# Mutating an antibody Fv against a bacterial transcriptional accessory protein

## The starting design and how it sits

The starting design is an antibody Fv whose heavy chain (HC) makes most of the contacts with the target, a bacterial transcriptional accessory protein, while the light chain (LC) contributes through CDR-L3.

Target sequence: MAFPLDPRDKIETFEFDPRVKTPEDLVTGMELPGIVTNITNFGAFVDIGVHQDGLVHISQLAYRFVKDPNEVVKLHQHVRVKVLEVDRRRHRISLTMKF

Starting design: VH: QVQLVQSGSELKKPGASVRISCKASGYTFTDYDMNWVRQAPGQGLEWMGWIIVKWGALTYAQAFTGRFVFSLDTSVNTAYLQINSLEAGDTAVYYCARENEDQGAAFGYWGQGTLVTVSS VL: QSALTQPPSASGSPGQSVTISCTGTSSDVGKLKGVSWYQQHPGSAPKLIIYEVNKRPSGVPDRFSGSKSGNTASLTVSGLQAEDEADYYCSSEAETMSLVFGGGTKLTVL

Here is the predicted structure of the unmutated complex.
């Protein structure tokens, strides 16, 4: 039984998806909440709760041409991402924000 | 029998452009990332960035986010490096390199290198 | 001024062992994830001789070995031969998914 939230409480909270705890739990096509942890010239790194950041390549940030990832995301921003690929050999999780 | 064959040496003037090709054979081109590495005369190796060939994703090292353009033509298993607005400091040997089968950050296969000389 | 520091030179006599160090100098590369070593003779492309700290590709003699301790990786060339005279580069993957090469070490066989 859950207690109703007070409608006057405007607290934004973040929780990782409980379905995933390690990269082995990831499946292509999963939609997950994440937090932007780093921004580079080629994309944004996103923590999705699996102890390894994924990369949203700059081409995957928006449906438009993006010259600078800071135009679309900022450090510590809460985002939603979709898993494109998990490559364990390269220790790489590929994510998209285009969905 | 993985093989990377690069285009021949180039002599260019400042302000011109050059495009270096790297034709791959002996493996499925889209299964492995391609990298570009620069070596100026008498200098060390400098990683320029990589291409995630499967997705066509172009990833540049910070120093190479301007005049340097990566591209692919998967119909002929070829990666390209274009250098625009050439400067004398672009004189170097440019290598393409493919990641090793066991670890993506290790380059087990290299092209023979392409010397670009920029001179007035 | 690479984030991976190598000595600029090393030397040894035939039959001896030589160790070349590679030290991560920033938080990004200090963990030395997936250290590789390359050998380069003059006029030739680099050749991968060690990957994942201590693994040898097929065809590389076992007198080449690698190790890591803390922020420093080491390449050891035992039973030194004249053909080992070359430039040696370490590399490591940075946490930002970029790659860094060390500045290189010229190995001279005396």
């Amino acid at each position: 039984m859950a207690f109703p939230l007070d409608p006057r409480d405007k607290i934004e909270t973040f929780e990782f998806d409980p379905r995933v705890k390690t990269p082995e739990d990831l499946v292509t096509g999963m939609e997950l909440p994440g937090i932007v942890t780093n921004i580079t010239n080629f994309g944004a790194f996103v923590d999705i709760g699996v102890h390894q950041d994924g990369l949203v390549h700059i081409s995957q940030l928006a449906y438009r041409f993006v010259k600078d990832p800071n135009e679309v995301v900022k450090l510590h921003q809460h985002v939603r991402v979709k898993v494109l690929e998990v490559d364990r050999r390269r220790h790489r999780i590929s994510l998209t924000m285009k969905f | 029998q993985v093989q990377l064959v690069q285009s021949g040496s180039e002599l260019k003037k400042p302000g011109a452009s050059v495009r270096i090709s790297c034709k791959a054979s002996g493996y499925t081109f889209t299964d492995y990332d391609m990298n570009w590495v620069r070596q100026a005369p008498g200098q060390g190796l400098e990683w320029m960035g990589w291409i995630i060939v499967k997705w066509g994703a172009l990833t540049y090292a910070q120093a190479f986010t301007g005049r340097f353009v990566f591209s692919l033509d998967t119909s002929v298993n070829t990666a390209y490096l274009q250098i625009n607005s050439l400067e004398a400091g672009d004189t170097a040997v440019y290598y393409c390199a493919r990641e090793n089968e066991d670890q993506g950050a290790a380059f087990g296969y290299w092209g023979q290198g392409t010397l670009v000389t920029v001179s007035s | 001024q690479s984030a991976l520091t190598q000595p600029p030179s090393a030397s040894g006599s035939p039959g001896q062992s030589v160790t070349i160090s590679c030290t991560g100098t920033s938080s990004d590369v200090g963990k030395l994830k997936g250290v590789s070593w390359y050998q380069q003779h003059p006029g030739s492309a680099p050749k991968l001789i060690i990957y994942e700290v201590n693994k040898r590709p097929s065809g590389v003699p076992d007198r080449f070995s690698g190790s890591k301790s803390g922020n420093t990786a080491s390449l050891t060339v035992s039973g030194l031969q004249a053909e080992d005279e070359a430039d040696y580069y370490c590399s490591s993957e940075a946490e930002t998914m970029s790659l860094v090469f060390g500045g290189g070490t010229k190995l001279t066989v005396l």

Residues are numbered sequentially along each chain, with no antibody numbering scheme. Binder residues carry the label HC or LC, and unlabelled residues belong to the target.

CDR-H1 and CDR-H3 face a basic stretch of the target, where HC Asp33 forms salt bridges with Arg90 and Arg92, and HC Glu99 with Arg89 and Arg90. CDR-H2 reaches Glu85, His57 and Phe42, and the adjoining framework meets Asn41. LC Met97 rests against Phe45, Leu55 and Arg92.

All structures here are models, and every statement about binding comes from a calculation on the modelled interface, with nothing measured. Each mutant is built from and compared with the best design so far, called the working design.

## HC Lys54Glu

With HC Lys54Glu, computed binding goes down sharply. The lysine, in CDR-H2, forms a salt bridge with Glu85, whereas the mutant cannot be placed on the target with confidence. Reversing the charge probably turns an attraction into a repulsion between two carboxylates. The lysine stays.

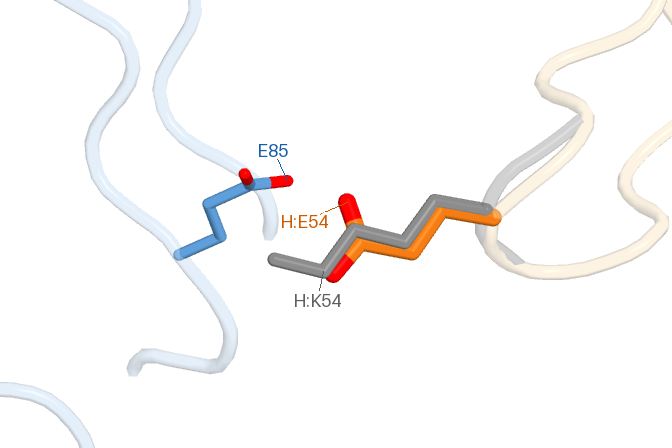
HC Lys54Glu near Glu85, overlaid on the earlier design's pose, with the old side chain gray, the new one orange and target residues blue. The close-ups each come from a single predicted structure, whose polar contacts are dashed; some don't hold up in repeat predictions, and the text doesn't count them.

## HC Tyr32Thr

The HC Tyr32Thr mutant is predicted to bind worse. In CDR-H1, the tyrosine lies against Arg89, and an aromatic ring is a good partner for arginine's flat, charged end. Threonine may be too short to do the same, though the mutant yields no reliable pose in which to check. It is set aside.

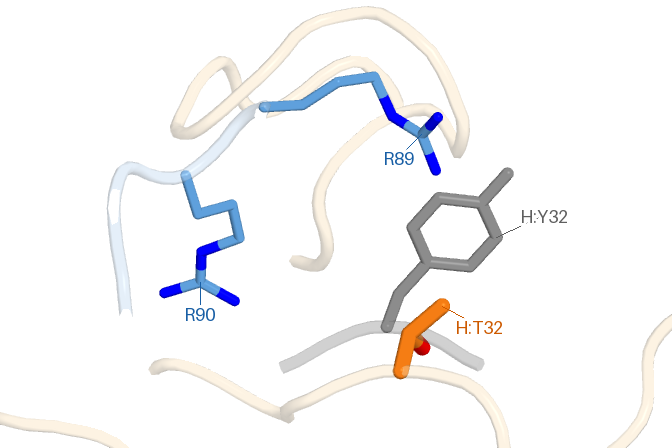
HC Tyr32Thr beside Arg89 and Arg90.

## LC Thr96Tyr

Predicted affinity increases with LC Thr96Tyr. The threonine, in CDR-L3, only grazes Asn38, Phe42 and Phe45, while tyrosine settles against Asn38 and Phe45. The larger side chain appears to cover a strand surface that threonine hardly reaches. This mutant becomes the working design.

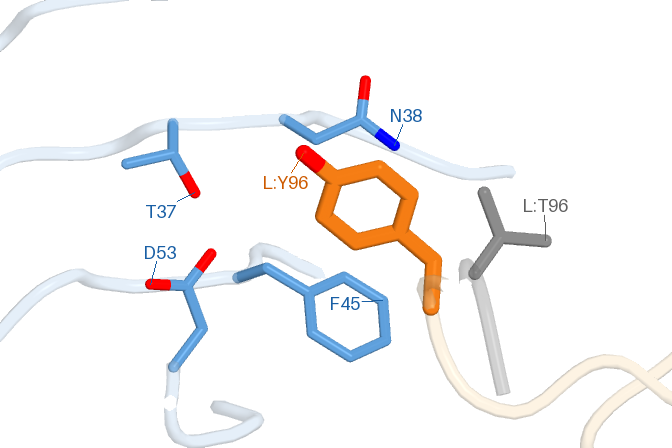
LC Thr96Tyr with Thr37, Asn38, Phe45 and Asp53.

## HC Tyr32Val

HC Tyr32Val comes out behind in the prediction. Valine keeps no consistent contact with the target where tyrosine leans on Arg89, and neighboring HC Asp31 loses its backbone hydrogen bond to Arg90. Valine and threonine are similar in shape but differ in polarity, so their shared result suggests a lack of reach. Tyrosine is retained.

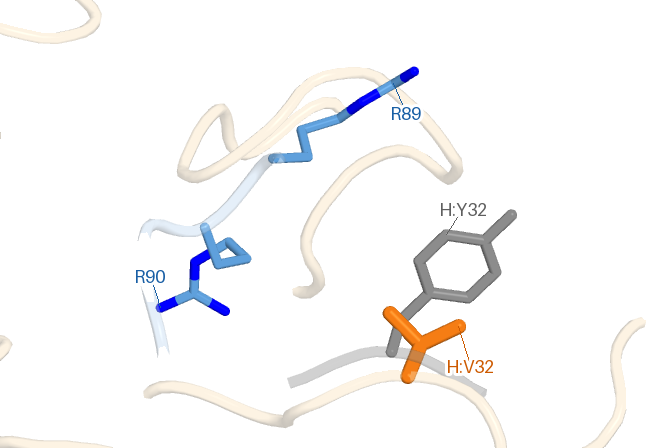
HC Tyr32Val next to Arg89 and Arg90.

## HC Tyr32Asp, Asp33Gln and Trp55Gln

Together, HC Tyr32Asp, Asp33Gln and Trp55Gln are predicted to bind far worse. HC Asp32 exchanges the ring's contact with Arg89 for a salt bridge to Arg90. HC Gln33 offers a hydrogen bond to Arg90 in place of salt bridges to Arg90 and Arg92. In CDR-H2, HC Gln55 hydrogen-bonds to Ser94, where tryptophan covered both Glu85 and Ser94.

Elsewhere, HC Trp50 and HC Glu99 pick up Arg92, but HC Asp31 and HC Ile52 lose contacts and the bridge from HC Lys54 to Glu85 breaks. The new polar contacts apparently cannot repay these losses. No single mutation can be blamed, and all three are dropped.

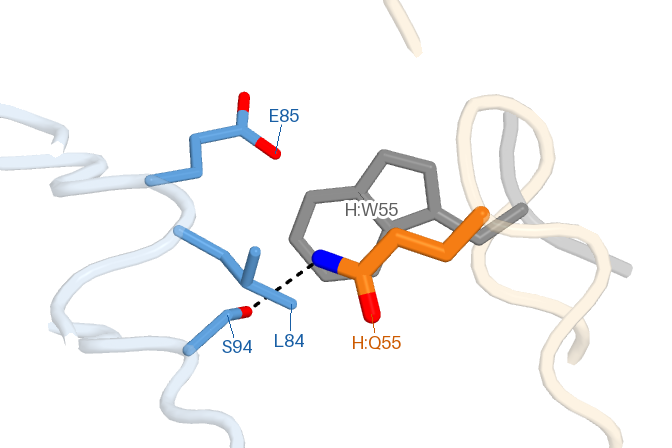
HC Trp55Gln with Leu84, Glu85 and Ser94.

## LC Tyr96Asp

Computed binding goes down with LC Tyr96Asp. Aspartate touches Thr40 and Phe45 but gives up Asn38. HC Trp55 gains contact with Leu84 and HC Thr59 a hydrogen bond to His57, without making up the difference. A small, charged group is probably a poor cover for a phenylalanine, and the working design keeps its tyrosine.

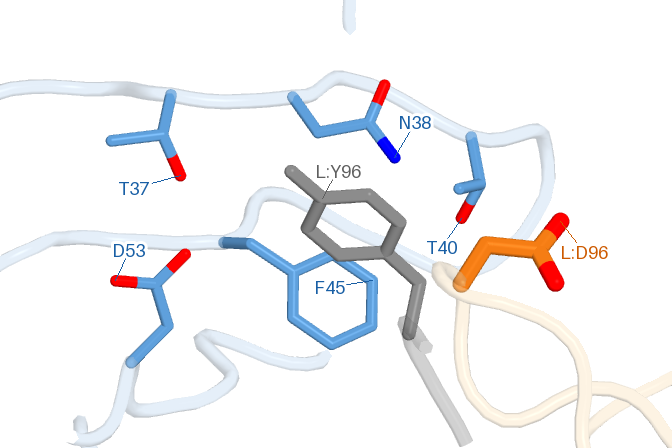
LC Tyr96Asp among Thr37, Asn38, Thr40, Phe45 and Asp53.

## HC Asp33Ser, Glu99Lys and Asp102Ser

The combination of HC Asp33Ser, Glu99Lys and Asp102Ser falls far behind in the prediction. HC Asp33 and HC Glu99 supply the salt bridges to Arg89, Arg90 and Arg92, while HC Asp102, in CDR-H3, only brushes Arg89. The mutant has no dependable pose. Removing three acids and adding a lysine opposite three arginines plausibly spoils the charge match, although the individual effects cannot be separated. None is kept from this mutant.

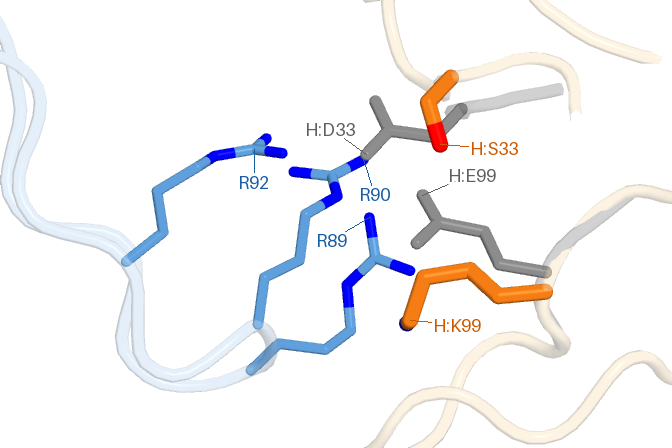
HC Glu99Lys and HC Asp33Ser, overlaid on the earlier design's pose, with Arg89, Arg90 and Arg92.

## HC Ile52Tyr, HC Asp102Ser and LC Met97Trp

With HC Ile52Tyr, HC Asp102Ser and LC Met97Trp, computed binding goes up. In CDR-H2, tyrosine trades isoleucine's contact with Arg92 for a hydrogen bond to Glu85. HC Ser102 makes a backbone hydrogen bond to Arg89, which the aspartate scarcely met. LC Trp97 keeps methionine's contacts with Phe45 and Arg92 and extends over Leu55 and Ile93, as suits a broad ring on a largely nonpolar patch.

Around them, HC Trp50 meets Phe42, and Arg90 changes partners. It loses its hydrogen bond with HC Asp31 and its salt bridge with HC Asp33, but gains a backbone hydrogen bond with HC Gln103 and a salt bridge with LC Glu93. The credit belongs to the set, and all three mutations enter the working design.

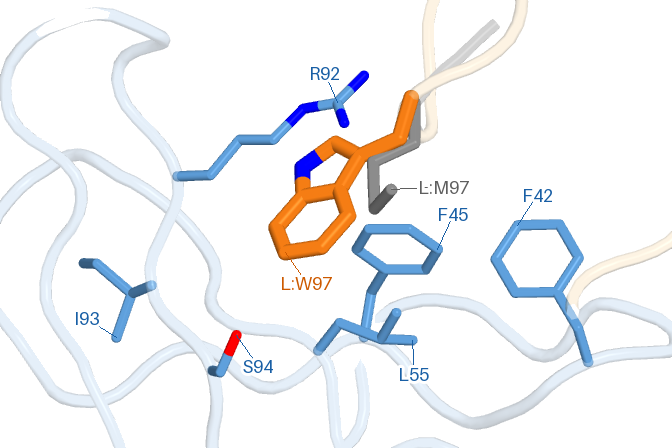
LC Met97Trp with Phe42, Phe45, Leu55, Arg92, Ile93 and Ser94.

## HC Thr59Asn, HC Gly104Asp and LC Tyr96Asp

Predicted affinity decreases steeply when HC Thr59Asn, HC Gly104Asp and LC Tyr96Asp are combined. HC Asn59, in CDR-H2, preserves threonine's contact with Phe42 and hydrogen bond to His57. HC Asp104 finds no lasting partner, although the CDR-H3 glycine it replaces skims Arg89 and Arg90. LC Asp96 again lets go of Asn38 while touching Thr40 and Phe45.

New contacts form at Phe42 and Arg92, but HC Gln62 and HC Thr65 leave Asn41, and HC Gln103 loses its bond to Arg90. LC Tyr96Asp was unfavorable alone in an earlier design, so it probably contributes, but the share of the other two is unknown. The set is discarded.

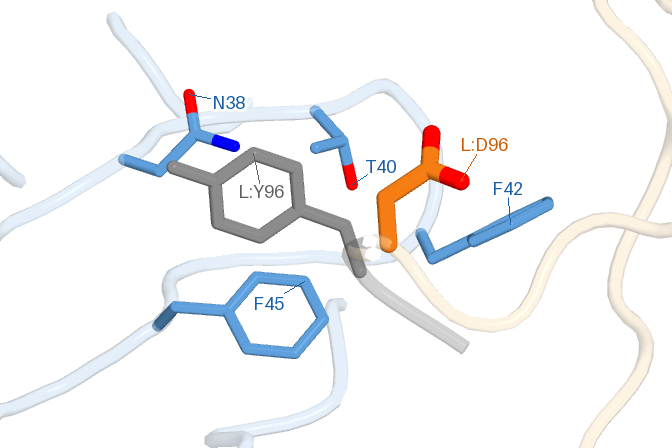
LC Tyr96Asp with Asn38, Thr40, Phe42 and Phe45.

## HC Ala105Phe

HC Ala105Phe is predicted to bind much worse. The CDR-H3 alanine makes only glancing contact with Arg90, and phenylalanine reaches Arg92. However, the backbone hydrogen bonds from HC Ser102 to Arg89 and HC Gln103 to Arg90 disappear, as does the contact of HC Trp50 with Phe42. The bulky ring seems to displace the loop, costing more than its new contact is worth. Alanine remains.

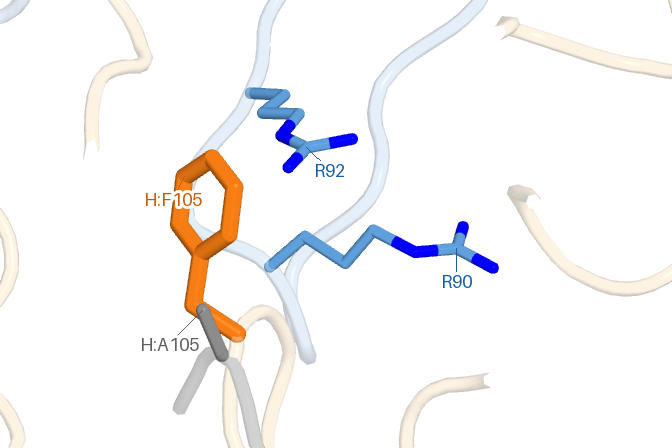
HC Ala105Phe near Arg90 and Arg92.

## HC Ser102Ala

HC Ser102Ala brings a large drop in computed binding. The backbone hydrogen bond to Arg89 dwindles to a faint touch. Arg90 regains HC Asp33 but loses HC Gln103 and LC Glu93, and HC Trp50 leaves Phe42.

Alanine has the same backbone atoms as serine, so the effect is presumably indirect. The serine hydroxyl may help hold CDR-H3 in shape, though the contacts do not establish this. Serine is kept.

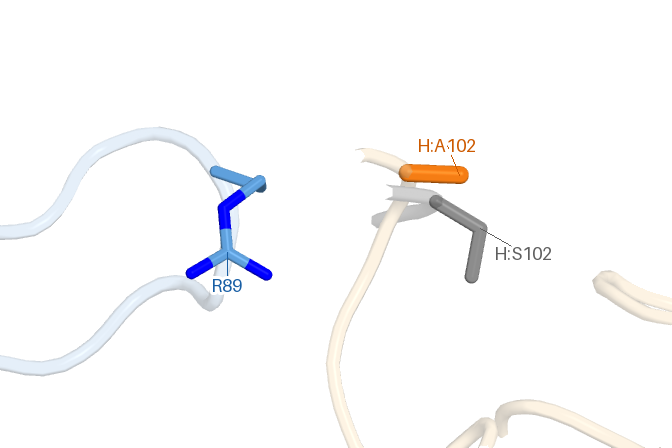
HC Ser102Ala beside Arg89.

## HC Ala57Met

HC Ala57Met comes out ahead in the prediction. Both the old and new CDR-H2 side chains lie against His57, and no new partner appears, so the contacts alone do not explain the gain. The longer, flexible methionine may cover the histidine ring more fully. The mutation is carried forward.

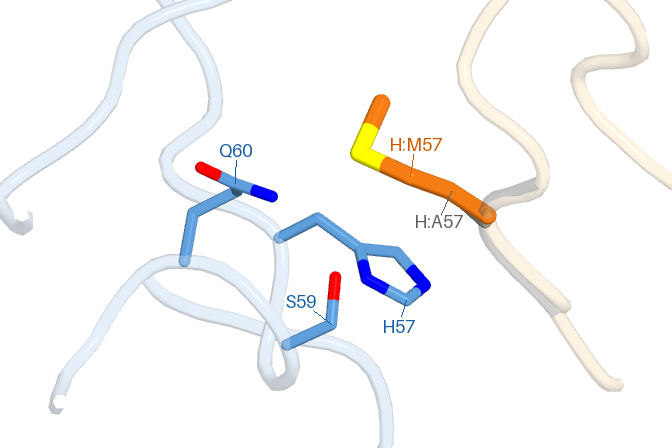
HC Ala57Met with His57, Ser59 and Gln60.

## LC Tyr96Ala

Predicted affinity decreases greatly with LC Tyr96Ala. In the working design, tyrosine now spans Asn38, Thr40 and Phe45, of which alanine holds only Phe45. HC Asp33 recovers its salt bridge to Arg90, but this apparently cannot offset the uncovered surface. Tyrosine stays.

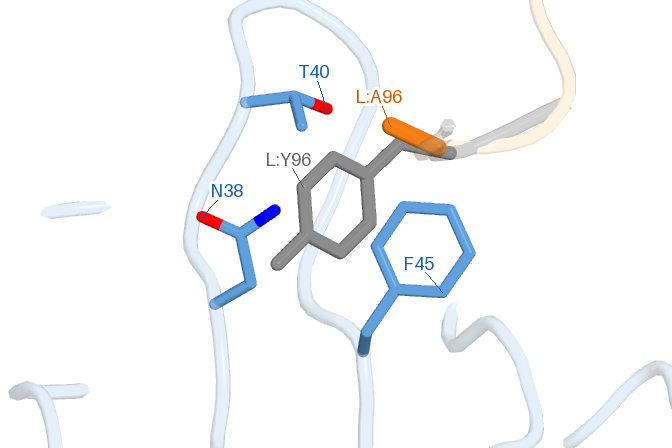
LC Tyr96Ala facing Asn38, Thr40 and Phe45.

## LC Tyr96Leu

LC Tyr96Leu leaves computed binding about level. Leucine reaches the same three residues as tyrosine: Asn38, Thr40 and Phe45. Taken with threonine, aspartate and alanine, this suggests that the position needs nonpolar bulk, with neither an aromatic ring nor a hydroxyl required. As there is no gain, the working design is unchanged.

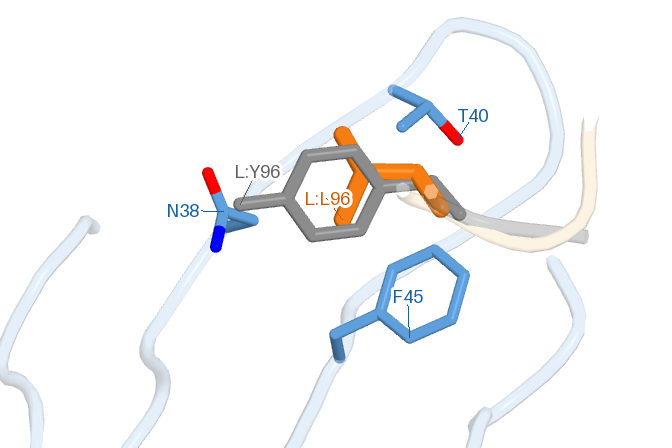
LC Tyr96Leu facing Asn38, Thr40 and Phe45.

## HC Tyr32Arg

For HC Tyr32Arg, predicted affinity is essentially unchanged. Tyrosine by now hardly meets Arg89. Arginine brings a like charge close to that residue, and HC Trp50 loses Phe42, yet neither change carries an evident cost. The position may matter less than when threonine and valine were tried, or a long side chain may suffice. The mutation is not adopted.

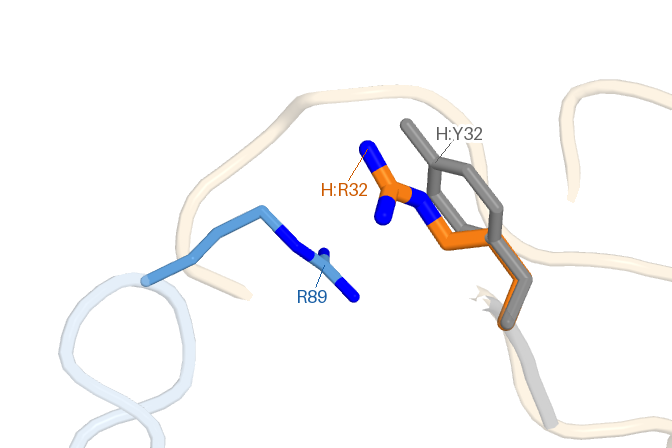
HC Tyr32Arg near Arg89.

## The final design

The best design overall carries HC Ile52Tyr, HC Ala57Met, HC Asp102Ser, LC Thr96Tyr and LC Met97Trp. It is predicted to bind far better than the starting design, and its interface is modelled with confidence.

Final design: VH: QVQLVQSGSELKKPGASVRISCKASGYTFTDYDMNWVRQAPGQGLEWMGWIYVKWGMLTYAQAFTGRFVFSLDTSVNTAYLQINSLEAGDTAVYYCARENESQGAAFGYWGQGTLVTVSS VL: QSALTQPPSASGSPGQSVTISCTGTSSDVGKLKGVSWYQQHPGSAPKLIIYEVNKRPSGVPDRFSGSKSGNTASLTVSGLQAEDEADYYCSSEAEYWSLVFGGGTKLTVL

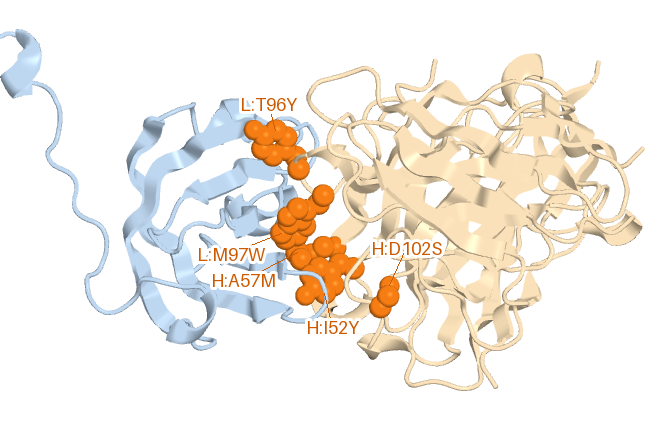
The final complex, with the target pale blue, the binder pale orange and side chains that differ from the start as orange spheres.

## What this target wants from a binder

The predictions favor large, mostly nonpolar side chains over the strand surface around Phe45. Tyrosine or leucine at LC 96 covers Asn38, Thr40 and Phe45. Tryptophan at LC 97, introduced as part of a set, continues that cover across Leu55, Arg92 and Ile93.

At Glu85, they favor a positive charge at HC 54, accompanied in the final model by hydrogen bonds from HC Tyr52 and HC Trp55. At His57, methionine is preferred to alanine at HC 57, alongside hydrogen bonds from HC Leu58 and HC Thr59.

Arg89 and Arg90 are met by the acids HC Glu99 and LC Glu93 and by the CDR-H3 backbone. That arrangement appears to work best with serine at HC 102 and a small residue at HC 105.

The predictions argue against an acid at HC 54, small or acidic residues at LC 96, a bulky ring at HC 105, and stripping several acids from opposite the arginines. Short side chains at HC 32 are also disfavored, at least while that position leans on Arg89.